Engineer: The target is a 3'-5' exoribonuclease from Massilia: MLIFLDTEFTSLEEPYLVSAGLVAGDRELYFELAGVSPEICSPFVQTTVLPLLGGPVLEPIEVSRQLAKFLESCSPSVTFFCDAPSYDIVLLTPFLPSDLRWKFAVPSFRDHPSEQFFNQTQEEAFANGLRRHHALDDAKALAAAWAKVDLP

The starting minibinder is: LPSTKDLFILFALLLYYVPEESDHMTVYEPRVNKNLSEEERERIAEILERNGIDADEVFAAVDGFDEDDDDDEKDEAAMKIYDLLKPLVFR

Analyst: Every structure and every effect on binding here is a computed prediction, not a measurement.

Engineer: What does M79F do to the binder?

Analyst: It is expected to help, and the mutant becomes the current lead. In helix 4, phenylalanine lies against the target's R101 and W102, as methionine does, but its flat ring may fit them better. Elsewhere, binder D83 and K86 gain hydrogen bonds to target S98, and binder L7 reaches target P94, while binder P30 leaves target K103.

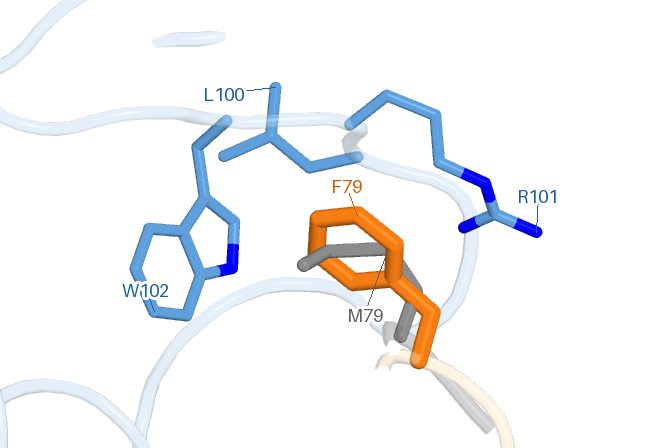
M79F beside target L100, R101 and W102, with the old side chain gray, the new one orange and target residues blue. In every panel, a dashed line is a polar contact in that particular model; some don't hold up in repeat predictions, and the text doesn't count them.

Engineer: What about K5R, in helix 1?

Analyst: It scores about level with the current lead, so K5 stays. Lysine rests against target E14 and forms a salt bridge with it. Arginine instead hydrogen-bonds to the backbone of target E13, and the backbone of binder P2 gains a bond to target Y16. These exchanges may roughly cancel.

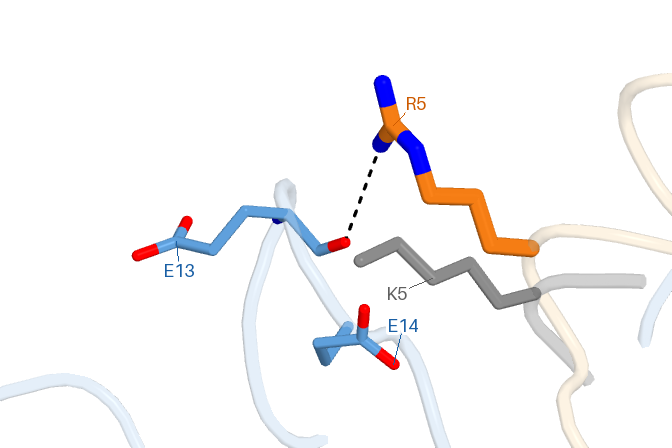
K5R with target E13 and E14.

Engineer: And T4S, next door?

Analyst: No real change is predicted, and T4 is retained. Both residues hydrogen-bond to the backbone of target P15 and touch Y16, which may be what matters here. Serine, a methyl group smaller, trades contact with target L91 for packing against P15.

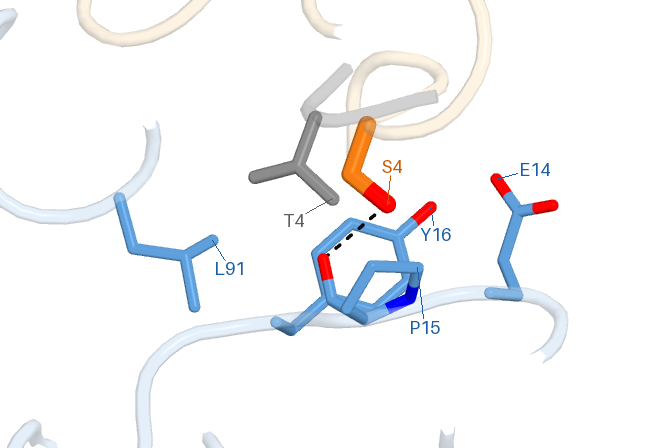
T4S with target E14, P15, Y16 and L91.

Engineer: How does F11L+Y17M fare?

Analyst: About the same as the current lead, so neither is kept. In helix 1, leucine holds on to target V90 but lacks phenylalanine's contact with T93. In strand 1, methionine takes over tyrosine's packing against target F104. Other hydrophobic side chains seem tolerable here, at least in this pairing.

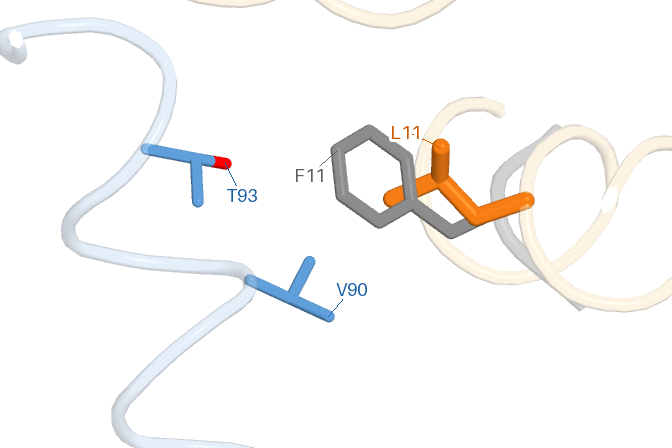
F11L with target V90 and T93.

Engineer: What happens with D83T+F90Y, both in helix 4?

Analyst: The pair comes out neutral and is set aside. Threonine loses aspartate's hydrogen bond to target S98. The ring at 90 stays against target P60 and F95 while swapping S64 for P94. Binder D75 also gains a salt bridge to target R101, and binder V89 loses target F95, so gains may offset losses.

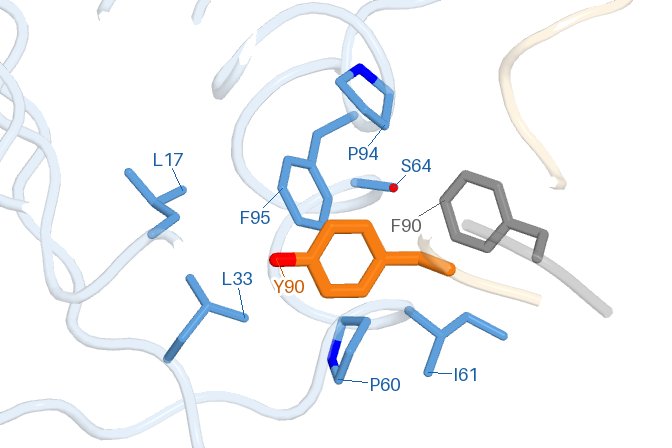
F90Y among target L17, L33, P60, I61, S64, P94 and F95.

Engineer: Back at position 79, what about F79L?

Analyst: That is expected to hurt, so F79 stays. Leucine touches target L100 and R101 but loses W102. New salt bridges from binder D72 and D75 to target R101 apparently cannot make up for the missing ring.

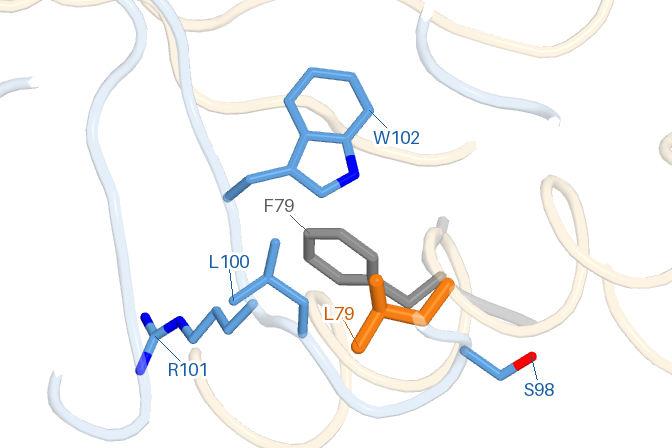
F79L with target S98, L100, R101 and W102.

Engineer: And F79Y?

Analyst: It also scores below the current lead and is dropped. Tyrosine keeps the packing against target R101 and W102 and adds a hydrogen bond to the W102 backbone, so the contacts don't explain the decline. Perhaps stripping water from the hydroxyl costs more than that bond returns.

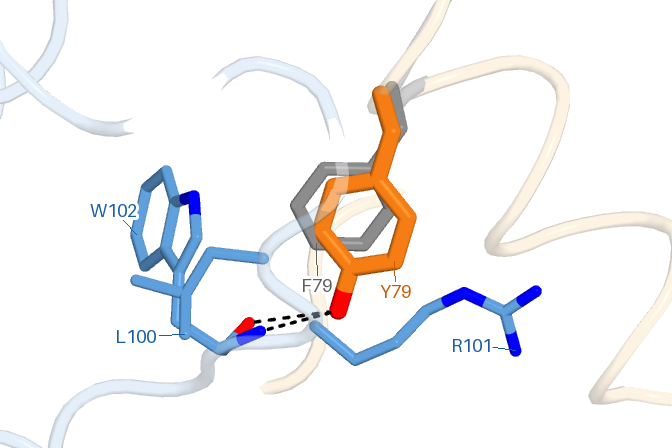
F79Y with target L100, R101 and W102.

Engineer: What does T26V do in strand 2?

Analyst: It makes little predicted difference, and T26 remains. Valine has threonine's branched shape without the hydroxyl. Hydrogen bonding to target S108 disappears, but the backbone pairing with target V106 survives, suggesting that this position's bonds to S108 are dispensable.

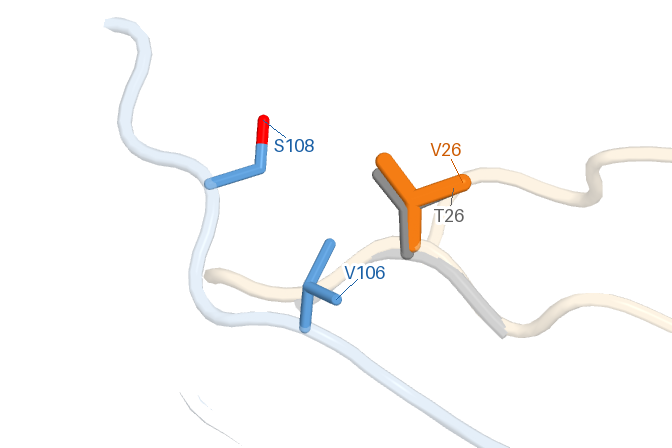
T26V with target V106 and S108.

Engineer: How about T26Y+V89I?

Analyst: This mutant scores below the current lead and is discarded. Tyrosine keeps the backbone pairing with target V106 but lies against S108 instead of hydrogen-bonding to it. In helix 4, isoleucine touches target P94 and F95, as valine does. Binder L7 and F11 lose target P94 and T93, respectively. Added bulk may shift the binder, but neither substitution can be blamed alone.

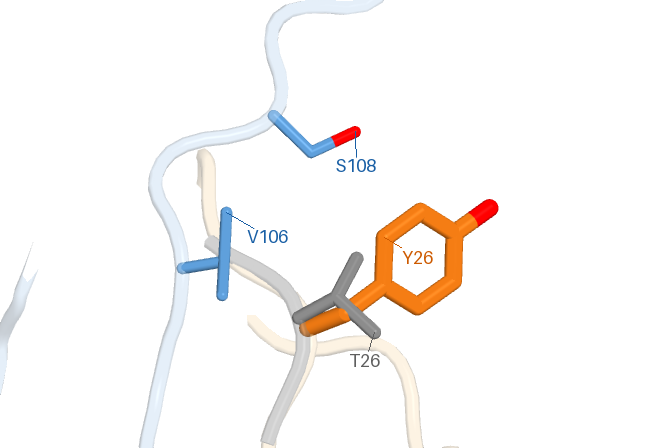
T26Y with target V106 and S108.

Engineer: What about Y82F, in helix 4?

Analyst: It scores above the current lead and takes its place. Both rings sit against target T93 and W102, so the site may simply prefer a ring without a polar hydroxyl. Farther away, the backbone of binder P2 gains a hydrogen bond to target Y16, and binder T4 settles against target P15.

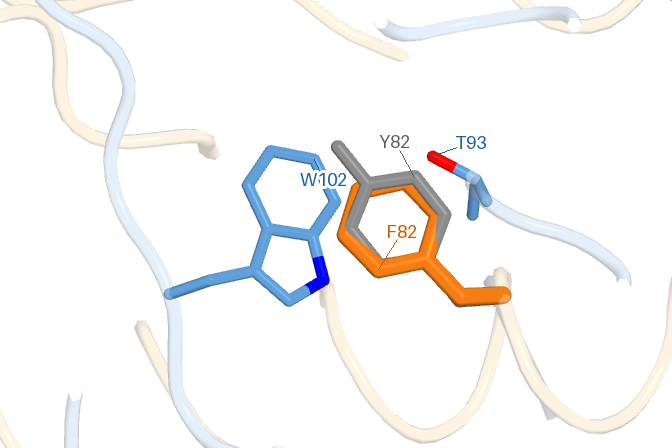
Y82F with target T93 and W102.

Engineer: And P30L, in strand 2?

Analyst: It is expected to hurt a great deal, so P30 stays. Proline only grazes target W102, and leucine makes fuller contact, but binder K5 and F11 lose their packing against target E14 and T93, respectively. Proline's restricted backbone may hold a shape that the wider interface depends on.

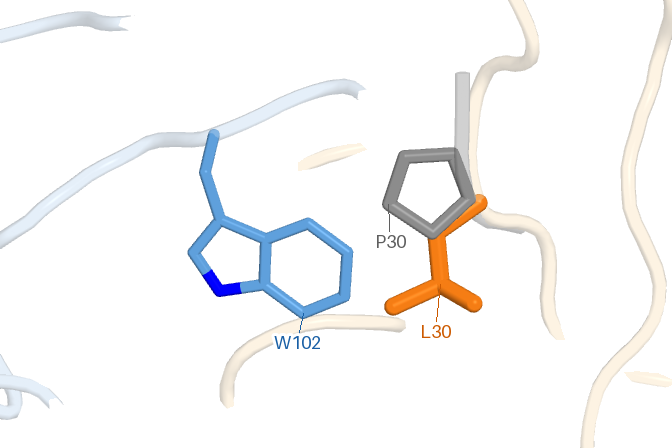
P30L with target W102.

Engineer: What comes of F11S+F79L?

Analyst: It scores far below the current lead, and neither is kept. Small, polar serine hardly reaches target V90, whereas phenylalanine covers V90 and T93. Leucine at 79 this time retains both target R101 and W102. Lost hydrophobic packing at 11 is a plausible cause, but F79L alone is unfavorable in an earlier lead, so both may contribute.

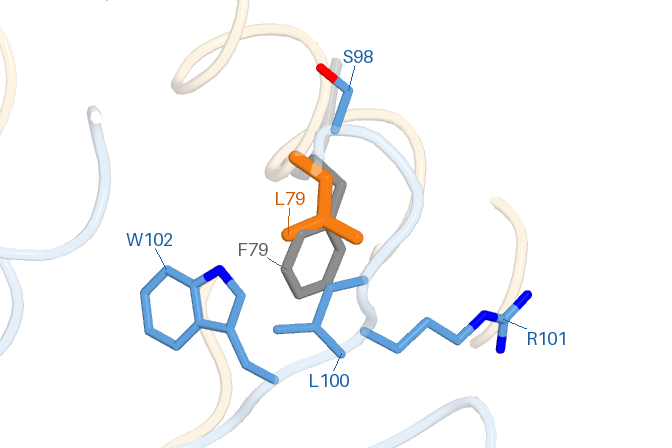
F79L with target S98, L100, R101 and W102.

Engineer: How does E29T+L88I do?

Analyst: The pair is expected to help, and this mutant is now the current lead. In strand 2, threonine gives up glutamate's salt bridge to target K103 but still rests against it, and binder P30 packs more closely with target W102. Position 88, in helix 4, has no lasting target contact before or after. Threonine's preference for strands or altered packing within the binder could be responsible, but the two substitutions' effects can't be separated.

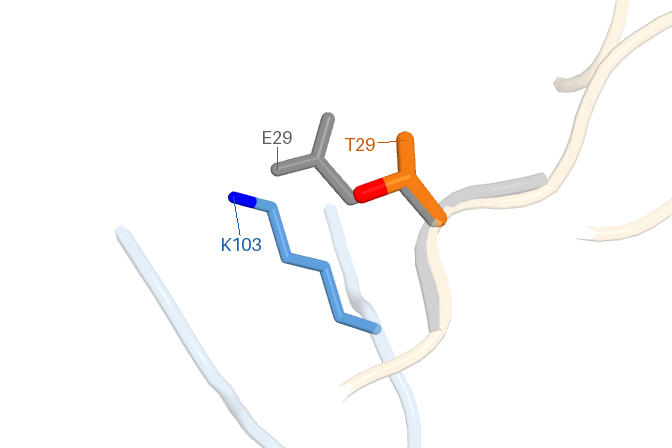
E29T with target K103.

Engineer: What about D83E+K86E, in helix 4?

Analyst: Together they are expected to hurt, so D83 and K86 stay. Both original residues hydrogen-bond to target S98, and the lysine also bonds to the backbone of target L96 and lies along P94. The glutamates merely brush S98 and P94. Unlike lysine, glutamate cannot donate a hydrogen bond to a backbone carbonyl. Losing this network probably explains the decline, though each substitution's share is unknown.

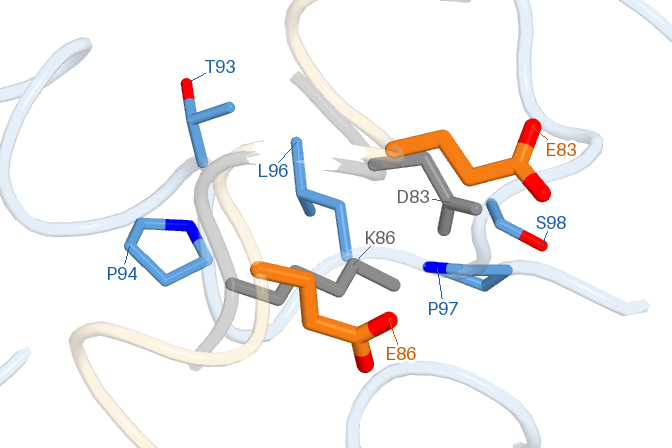
D83E+K86E with target T93, P94, L96, P97 and S98.

Engineer: And F82W?

Analyst: It scores below the current lead, which keeps F82. Tryptophan retains target T93 and W102, reaches L96 and S98, and hydrogen-bonds to T93. However, binder L7 loses target P94 and binder F11 loses target T93, so the larger ring may crowd out helix 1.

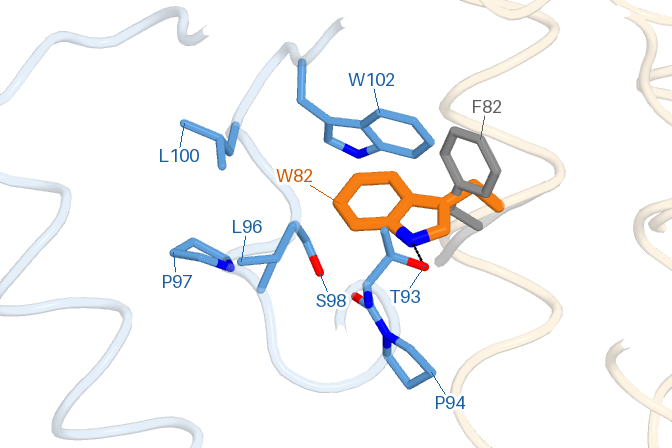
F82W among target T93, P94, L96, P97, S98, L100 and W102.

Engineer: Which design is best overall?

Analyst: The one carrying E29T+M79F+Y82F+L88I. It scores far above the start, and its interface is predicted with confidence. Its sequence is: LPSTKDLFILFALLLYYVPEESDHMTVYTPRVNKNLSEEERERIAEILERNGIDADEVFAAVDGFDEDDDDDEKDEAAFKIFDLLKPIVFR

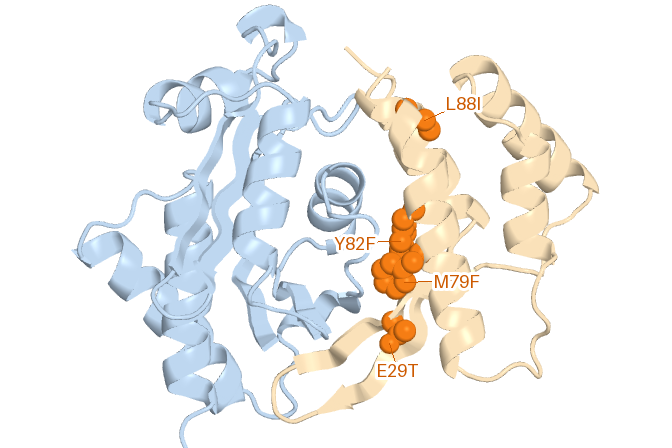
The final complex, with the target pale blue, the binder pale orange and side chains that differ from the start as orange spheres.

Engineer: So what does this target want from a binder?

Analyst: The predictions favor backbone pairing alongside hydrophobic helices. Binder H24, M25, T26 and Y28 pair with the target backbone at F104, V106 and S108. Nearby, a compact branched residue suits binder position 26 and proline suits 30, while a salt bridge from 29 appears unnecessary.

In helix 1, L7, F8 and a hydrophobic residue at 11 cover the patch around target V90. In helix 4, phenylalanine is preferred at both 79 and 82, against target W102. Binder D83 and K86 supply hydrogen bonds around target S98, and binder V89 and F90 cover target P94 and F95.

The predictions disfavor tyrosine at 79 or 82, leucine at 30 or 79, tryptophan at 82, and the pairs T26Y+V89I, F11S+F79L and D83E+K86E. Extra local contacts are no guarantee of better predicted binding, especially when packing elsewhere is lost.